Designing a minibinder against a mitochondrial K+-H+ exchange-related-domain-containing protein from Dothideomycetidae

Target sequence (possibly one domain of the protein): MRIFLLPISTRQTLIYCERVPYTPKPGQKRPLIEWAVDKAATTWAGFEKADKGWRKQLTYYGNQLFKRIPYQEWGLKSFPPATKAQLEEIDKGGLAFECLYPGSFMKGRNATELLKTLATERQAFHRRSMWTSMAMLPITIPFALVPIIPNIPFFWFAFRTYSHYRALYGGRLLEHITNKGMVQAKDSRVMDELYAAGLLKPSRQAVREATKPGDTDIEKVVKQAEEQAKEGKKEVVLLQGWNGKLIADAFHLSEMEVEIERAVEQVKNAIKKTDEQARTAKEVERATEQKTEALKDETKQ

Starting binder: DELRDFFARGFIISLEALKELEEEEESGEGPEERAIRKQILIDFAIIFLLLYIMNDQGEFDEFERWLERRRQ

Folding the sequences together gives this model.
Amino acid sequence: MRIFLLPISTRQTLIYCERVPYTPKPGQKRPLIEWAVDKAATTWAGFEKADKGWRKQLTYYGNQLFKRIPYQEWGLKSFPPATKAQLEEIDKGGLAFECLYPGSFMKGRNATELLKTLATERQAFHRRSMWTSMAMLPITIPFALVPIIPNIPFFWFAFRTYSHYRALYGGRLLEHITNKGMVQAKDSRVMDELYAAGLLKPSRQAVREATKPGDTDIEKVVKQAEEQAKEGKKEVVLLQGWNGKLIADAFHLSEMEVEIERAVEQVKNAIKKTDEQARTAKEVERATEQKTEALKDETKQ
Amino acid sequence: DELRDFFARGFIISLEALKELEEEEESGEGPEERAIRKQILIDFAIIFLLLYIMNDQGEFDEFERWLERRRQ
Repeated sequence: MRIFLLPISTRQTLIYCERVPYTPKPGQKRPLIEWAVDKAATTWAGFEKADKGWRKQLTYYGNQLFKRIPYQEWGLKSFPPATKAQLEEIDKGGLAFECLYPGSFMKGRNATELLKTLATERQAFHRRSMWTSMAMLPITIPFALVPIIPNIPFFWFAFRTYSHYRALYGGRLLEHITNKGMVQAKDSRVMDELYAAGLLKPSRQAVREATKPGDTDIEKVVKQAEEQAKEGKKEVVLLQGWNGKLIADAFHLSEMEVEIERAVEQVKNAIKKTDEQARTAKEVERATEQKTEALKDETKQ
Repeated sequence: DELRDFFARGFIISLEALKELEEEEESGEGPEERAIRKQILIDFAIIFLLLYIMNDQGEFDEFERWLERRRQ
């Protein structure tokens, strides 16, 4: 299985695990949770096809809420959960893992240590959130008495419970394989070229029409990003949302395009918010200093 | 173990009740009342499934340890 480390900025990284289609072994039954998840997905897709009515409105607003779920959670959910059976299969060598990353854009960072950090940093949050969402389920049962529409609050918290469960135990699986040294880190030249091309060109079409960047172009772009991060002590964006399709196509993973676009949008919004907060804090500090000086002048008199 | 059996039994009972409700759908109970009962049975089945999965991962053992530390 391929694990992708995709730095979105100088400080934030998307992690994604390639999905292998599950094929039941002969004589094995499909797990009940997998059946339940498939049923929910089929029902949701059917609601999306509605022309209008509450089903259409539900999926419209529900999909907007899904887009606000942190990219870190979606990334951890891409991993198989750390079930007892799954860990036993991995320990027997049933699954091999390799981690692909743009090495030129991750100089001075160890990919294995970054994997451990990304696997573990949100585990306490996902555990708390899983239990909180689970606790809300009994509270939402009375909404089942509302006729005509489904118990939407219940299904939302049921989804969130399962989502946090998958993120928590996806992170636990990643922690397990990195602690046992089962992940081969591989520097990907293709990623370096796509990252550099995306920073050199203004659009996806310009990247497609251009020649591949050479080693000198890649080093120049990396140096520029490092200097910008040092000068402003700011987080610098390394990947554009439109470039996500090129990366997904290069590795034949169309599902990853959506993950990259979501991550880039969320990171850009977070950087913009931080810059606005820093500017506002400076304005408050300046106003406070002016008020203090005014009070000093009054007391001299 | 006792929690595992309880959650599994609760899930199975909820599914059996749901199956019986669908078979009785032809027997003429009001469609609104049947839909409400079906929705409640689905809700309980989902709750027991999630509890079973969380217990299978040892989350209830972790929760009990957290509670004991809080008492100290």

All structures and outcomes here come from computational prediction, and real binding may differ.

Design 1. In the starting binder, Phe60 of the third helix rests against the target's Trp131. What does Phe60→Tyr do?

Result: The mutation is predicted to be harmful, and the starting binder remains the baseline. No reliable bound arrangement emerges. Tyrosine adds only a hydroxyl group, which may lack room or a hydrogen-bonding partner here.

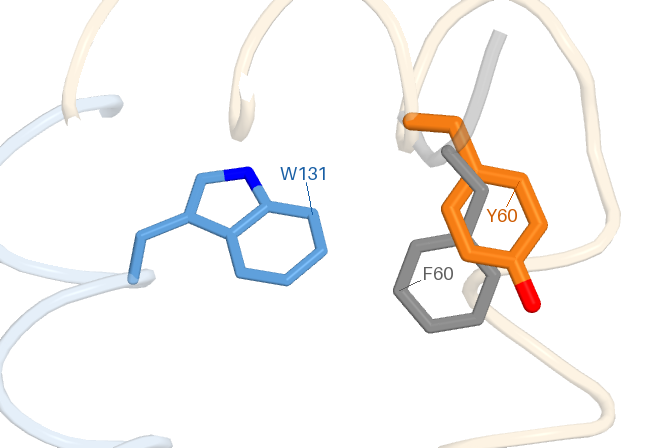
Phe60→Tyr is overlaid on the earlier pose beside Trp131, with the old side chain gray, the new one orange and target residues blue. Dashes in these pictures mark polar contacts in a single prediction; a bond that most other predictions lack is treated as absent in the text.

Design 2. The binder's Phe63, a turn further along, only grazes the same target tryptophan. How does Phe63→Leu fare?

Result: It comes out ahead in the prediction and becomes the baseline. Leu63 packs against Trp131, although the binder's Gln39 loses a hydrogen bond to the backbone of target Ala144. The smaller, branched side chain may fit beside the tryptophan more easily than a rigid ring.

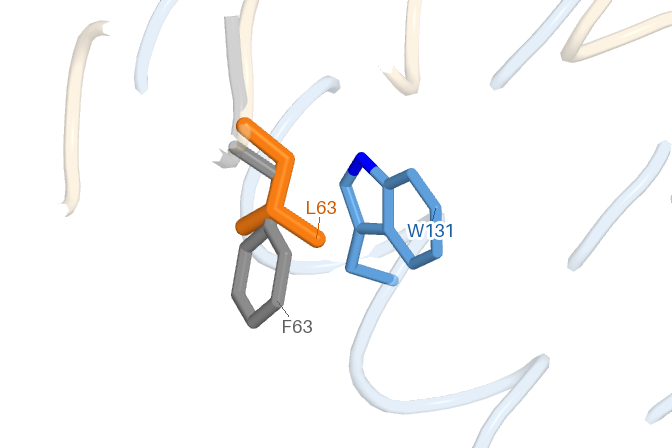
Phe63→Leu is shown with target Trp131.

Design 3. Phe11, in the binder's first helix, touches target Leu32. Asp43, in its second helix, hydrogen-bonds to target Asn151 and lies against Phe154. What happens with Phe11→Leu and Asp43→His together?

Result: The pair is predicted to improve binding, and both mutations enter the baseline. Leu11 still touches Leu32. His43 keeps the aspartate's contacts and also reaches target Ile141, Ala144 and Phe155, while the binder's Gln39 stops packing against Asn151. A ring that can hydrogen-bond plausibly suits this mostly nonpolar pocket better than a negative charge, but this design alone cannot apportion the credit.

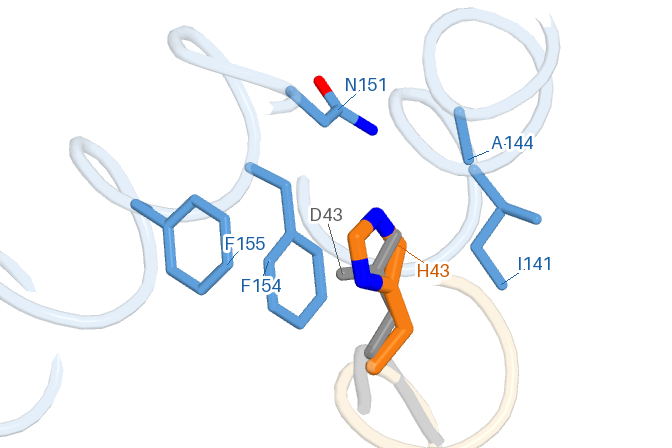
Asp43→His is shown with target Ile141, Ala144, Asn151, Phe154 and Phe155.

Design 4. Leu51, in the binder's second helix, sits against target Met134. What is the effect of Leu51→Glu?

Result: This design is a much poorer predicted binder, with no dependable placement on the target, and it is dropped. A carboxylate beside methionine would probably give up contact with water and gain no charged partner in return.

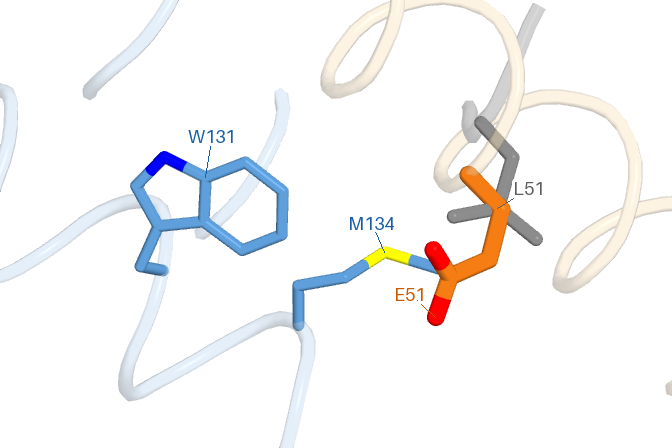
Leu51→Glu is overlaid on the earlier pose near target Trp131 and Met134.

Design 5. Asp1, at the binder's flexible N-terminus, has no consistent contact with the target. What does Asp1→Ser do?

Result: The design is predicted to bind much more tightly and becomes the baseline. Ser1 makes no lasting contact either, and the binder's Glu62 loses its packing against target Arg127. The contacts do not explain the gain.

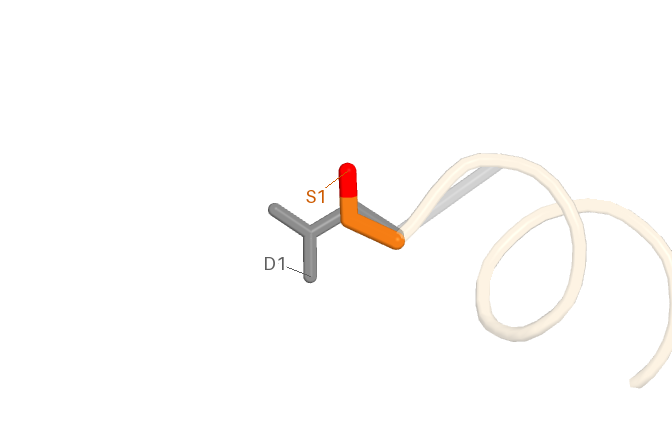
Asp1→Ser is shown with no target residue close enough to be drawn.

Design 6. Ile53, late in the binder's second helix, nestles among target Ile33, Tyr162 and Tyr165. How does Ile53→Met compare?

Result: The mutation is predicted to be harmless but no better, so the baseline keeps isoleucine. Met53 meets the same partners, and the binder's Gln39 regains its packing on target Asn151. A flexible hydrophobic chain seems to cover this patch as well as a branched one.

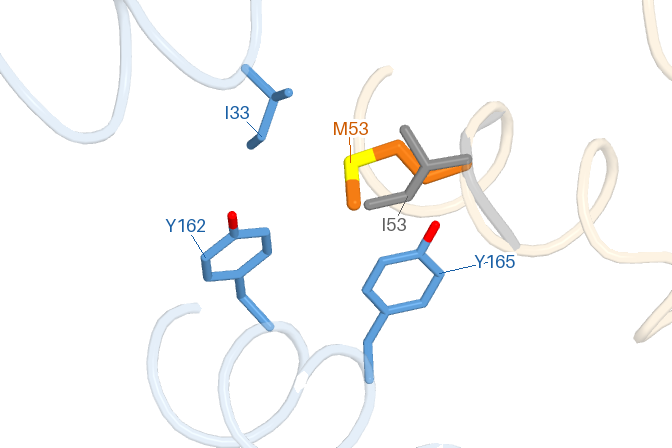
Ile53→Met is shown with target Ile33, Tyr162 and Tyr165.

Design 7. The binder's Leu11 contacts target Leu32. What happens when Leu11→Phe restores the original residue?

Result: Predicted binding is essentially unchanged, and Leu11 stays. Phe11 also touches Leu32, while the binder's Leu49 loses contact with that residue and its Gln39 packs on target Asn151. Since either side chain serves at position 11, His43 is the likelier source of the gain in design 3.

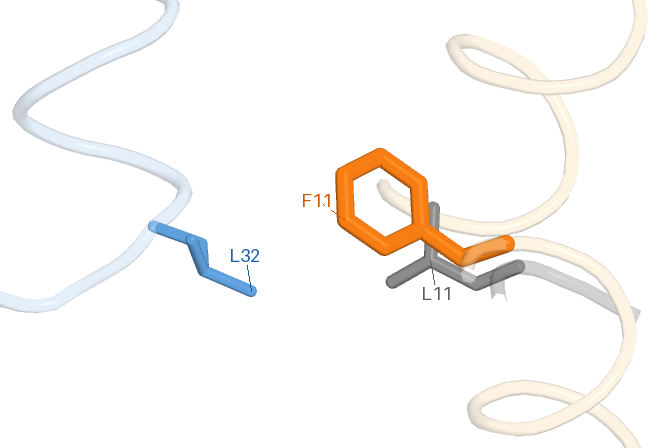
Leu11→Phe is shown with target Leu32.

Design 8. Glu32, near the start of the binder's second helix, leans on Pro147 in a target loop. What does Glu32→Met do?

Result: It comes out level with the baseline in the prediction and is not kept. Met32 leans on the same proline. The contact probably relies on the carbon stretch that both side chains share, with the charge mattering little.

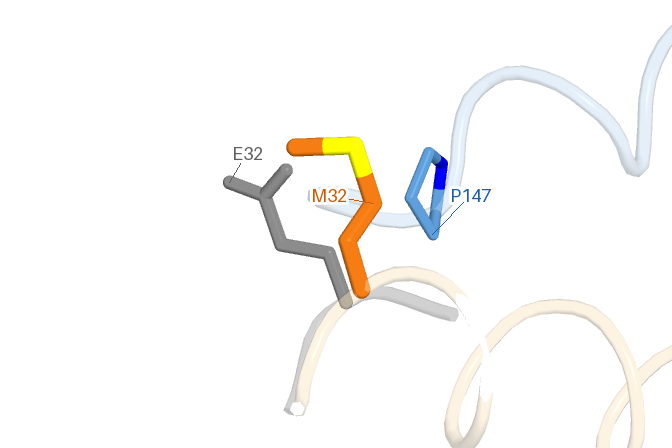
Glu32→Met is shown with target Pro147.

Design 9. Ile46, midway along the binder's second helix, packs against target Phe154 and Phe155. How does Ile46→Leu fare?

Result: The swap is predicted to be neutral, and the baseline stands. Leu46 holds both phenylalanines, and the binder's Gln39 picks up packing on target Asn151. These isomers have the same hydrophobic bulk, and the aromatic surface appears to accept either branching pattern.

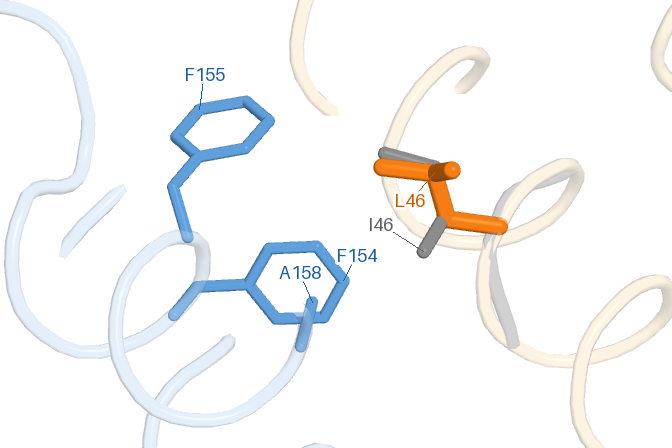
Ile46→Leu is shown with target Phe154, Phe155 and Ala158.

Design 10. Leu49, a turn further along the binder, lies against target Leu32 and Ile33. What is the effect of Leu49→Arg?

Result: The design falls far behind in the prediction and is discarded. The model cannot place it on the target with confidence. Arginine's long, charged side chain is probably a poor match for aliphatic partners that offer no hydrogen bonds from their side chains.

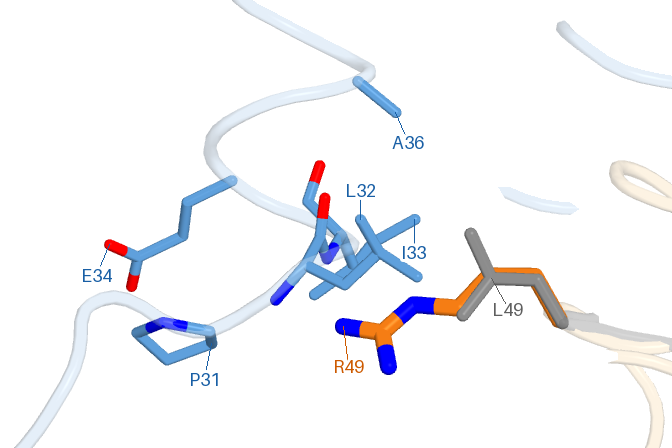
Leu49→Arg is overlaid on the earlier pose near target Pro31, Leu32, Ile33, Glu34 and Ala36.

Design 11. Phe44, in the binder's second helix, rests on target Ile141. What does Phe44→Ile do?

Result: The mutation is predicted to be very harmful, so Phe44 stays. Ile44 finds no stable partner and the binder shifts position. Binder Ile36 leaves target Leu145, binder Leu50 leaves target Tyr162, and binder Gln57 loses its hydrogen bond to the backbone of target Ala82. Isoleucine may be too short to replace a ring that helps seat the whole helix.

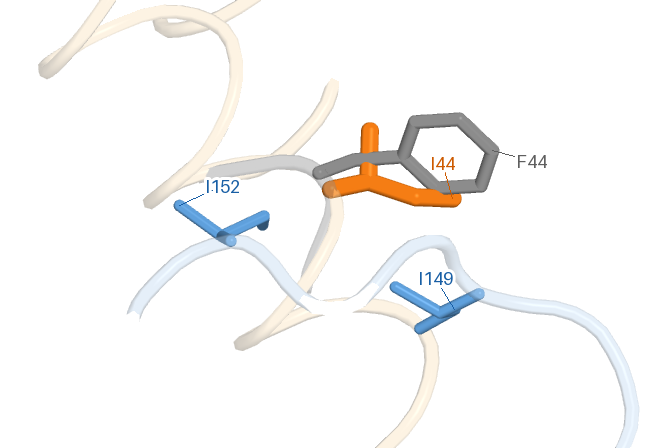
Phe44→Ile is shown near target Ile149 and Ile152, with the old binder overlaid on the new pose.

Design 12. In the same binder helix, Ile36 touches target Leu145, and Ile47 packs among target Met134, Leu137 and Phe154. What happens with Ile36→Asn and Ile47→Tyr together?

Result: The design is predicted to bind far more weakly, and neither mutation is kept. Asn36 has no regular contact, while Tyr47 retains Met134 and Leu137 but trades Phe154 for Pro138. The binder also loses Glu32's contact with target Pro147, Gln39's hydrogen bond to the target Asn151 backbone and Ile53's contact with target Tyr162. Asparagine may be too polar, tyrosine too bulky, or both.

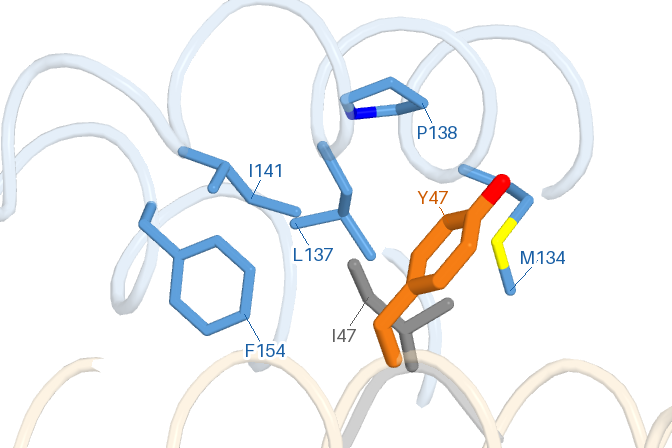
Ile47→Tyr is shown with target Met134, Leu137, Pro138, Ile141 and Phe154.

Design 13. The binder's Glu32 touches target Pro147, and its Ile53 touches target Ile33, Tyr162 and Tyr165. How do Glu32→Leu and Ile53→Met fare together?

Result: The prediction is about even, and the baseline is unchanged. Both new residues keep the old partners, again suggesting tolerant positions. Binder Ile36 loses target Leu145, and binder Gln57 exchanges its hydrogen bond to target Ala82 for packing on Thr83, so neither lost contact looks essential by itself.

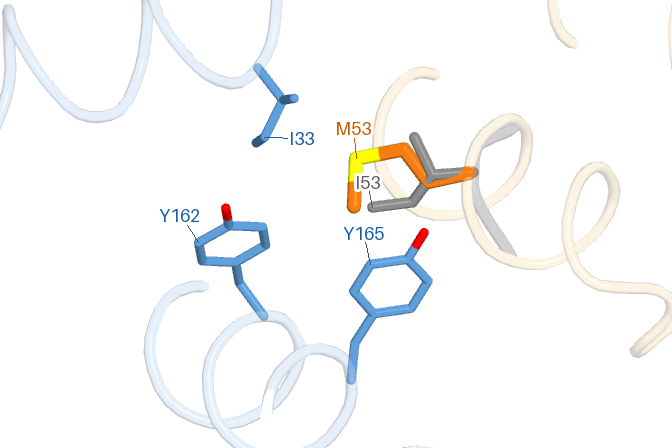
Ile53→Met is shown with target Ile33, Tyr162 and Tyr165.

Design 14. Gln57, ending the binder's second helix, hydrogen-bonds to target Tyr165 and the Ala82 backbone, and packs on Tyr165 and Tyr169. Glu59, in the binder's third helix, forms a salt bridge with target Arg127 and hydrogen bonds with Trp131 and Tyr169, packing against these and Met130. What do Gln57→Phe and Glu59→Asp do together?

Result: They are predicted to impair binding severely and are not carried forward. Phe57 touches target Thr83 and Tyr169, but its ring cannot make glutamine's hydrogen bonds. The shorter Asp59 keeps the bond to Tyr169 and pairs with target Arg172, losing Arg127, Met130 and Trp131. Binder Ile53 also loses target Tyr162. The thinner polar network probably explains the drop, though either mutation could be responsible.

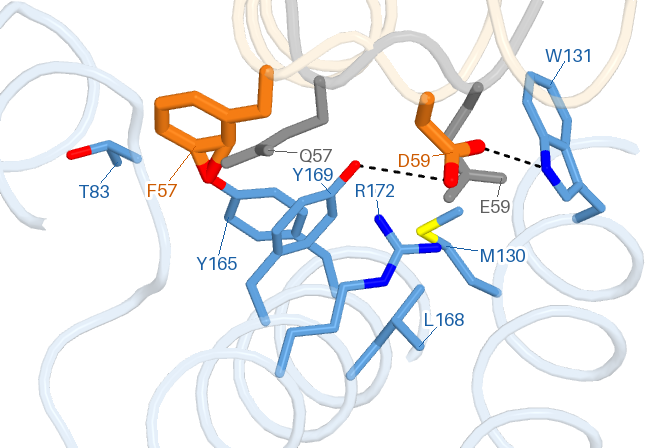
Gln57→Phe and Glu59→Asp are shown with target Thr83, Met130, Trp131, Tyr165, Tyr169 and Arg172.

Design 15. Met54, late in the binder's second helix, lies among target Met130, Trp131 and Met134. What is the effect of Met54→Glu?

Result: It is a far poorer predicted binder and is set aside. No convincing complex is modelled. As at position 51, the likely problem is a negative charge pressed into a hydrophobic patch.

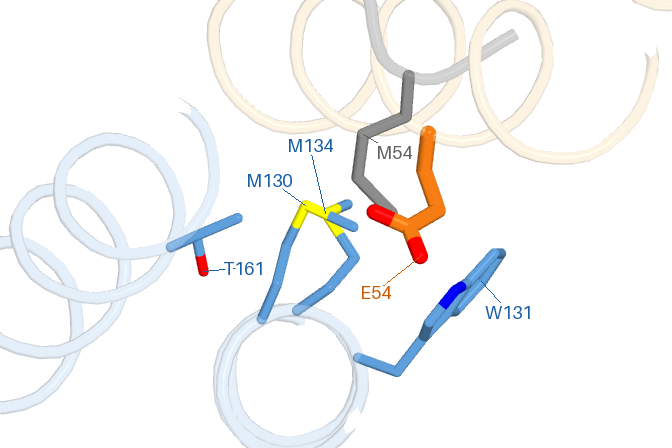
Met54→Glu is overlaid on the earlier pose near target Met130, Trp131, Met134 and Thr161.

Design 16. The binder's Ile53 contacts target Ile33, Tyr162 and Tyr165. How does Ile53→Val compare?

Result: This mutation is predicted to be harmless, without any advantage, and Ile53 stays. The smaller Val53 keeps Ile33 and Tyr165 but no longer reaches Tyr162, while binder Glu62 regains target Arg127. Together with the methionine designs, this suggests that position 53 accepts hydrophobic side chains of varied size.

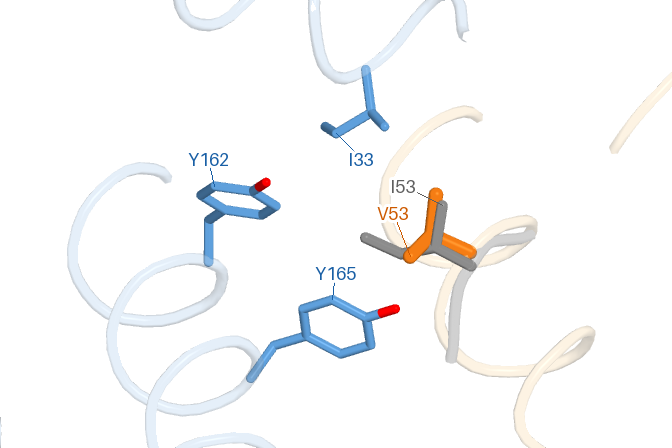
Ile53→Val is shown with target Ile33, Tyr162 and Tyr165.

The best design overall is design 5, which carries Asp1→Ser, Phe11→Leu, Asp43→His and Phe63→Leu. It is a much better predicted binder than the starting sequence, and its interface is modelled with confidence.

Final binder: SELRDFFARGLIISLEALKELEEEEESGEGPEERAIRKQILIHFAIIFLLLYIMNDQGEFDELERWLERRRQ

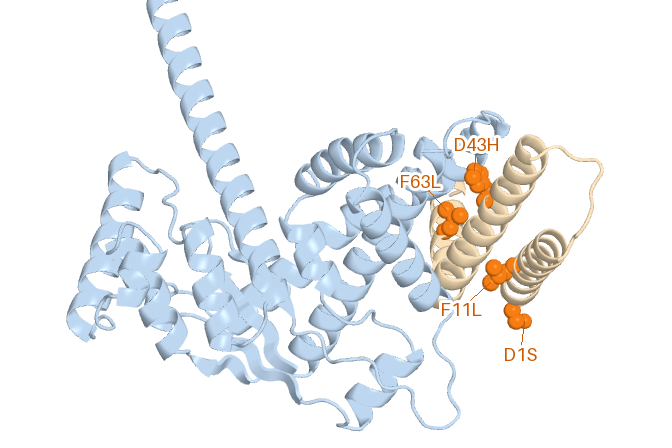
The final complex shows the target in pale blue, the binder in pale orange and the side chains that differ from the start as orange spheres.

Against this target, the predictions favor a long, largely hydrophobic second helix. Its Phe44 covers target Ile141, Leu49 meets target Leu32 and Ile33, and Ile47, Leu50, Leu51 and Met54 gather around target Met134. Avoid glutamate at binder positions 51 and 54, arginine at 49, isoleucine at 44, and the combination of Asn36 with Tyr47.

Polar groups are favored where the target offers partners. Histidine appears to suit binder position 43, bonding to target Asn151 while packing against nonpolar neighbours. Binder Gln57 and Glu59 are best kept together for their bonds to target Tyr165, Tyr169, Trp131 and Arg127. Near that tryptophan, the predictions prefer phenylalanine to tyrosine at binder position 60, and leucine to phenylalanine at 63, although Leu63 is not among the final model's steady contacts.

Binder positions 11, 32, 46 and 53 accept the hydrophobic replacements tried, with no predicted gain. Serine is strongly favored over aspartate at position 1, for reasons the interface does not reveal.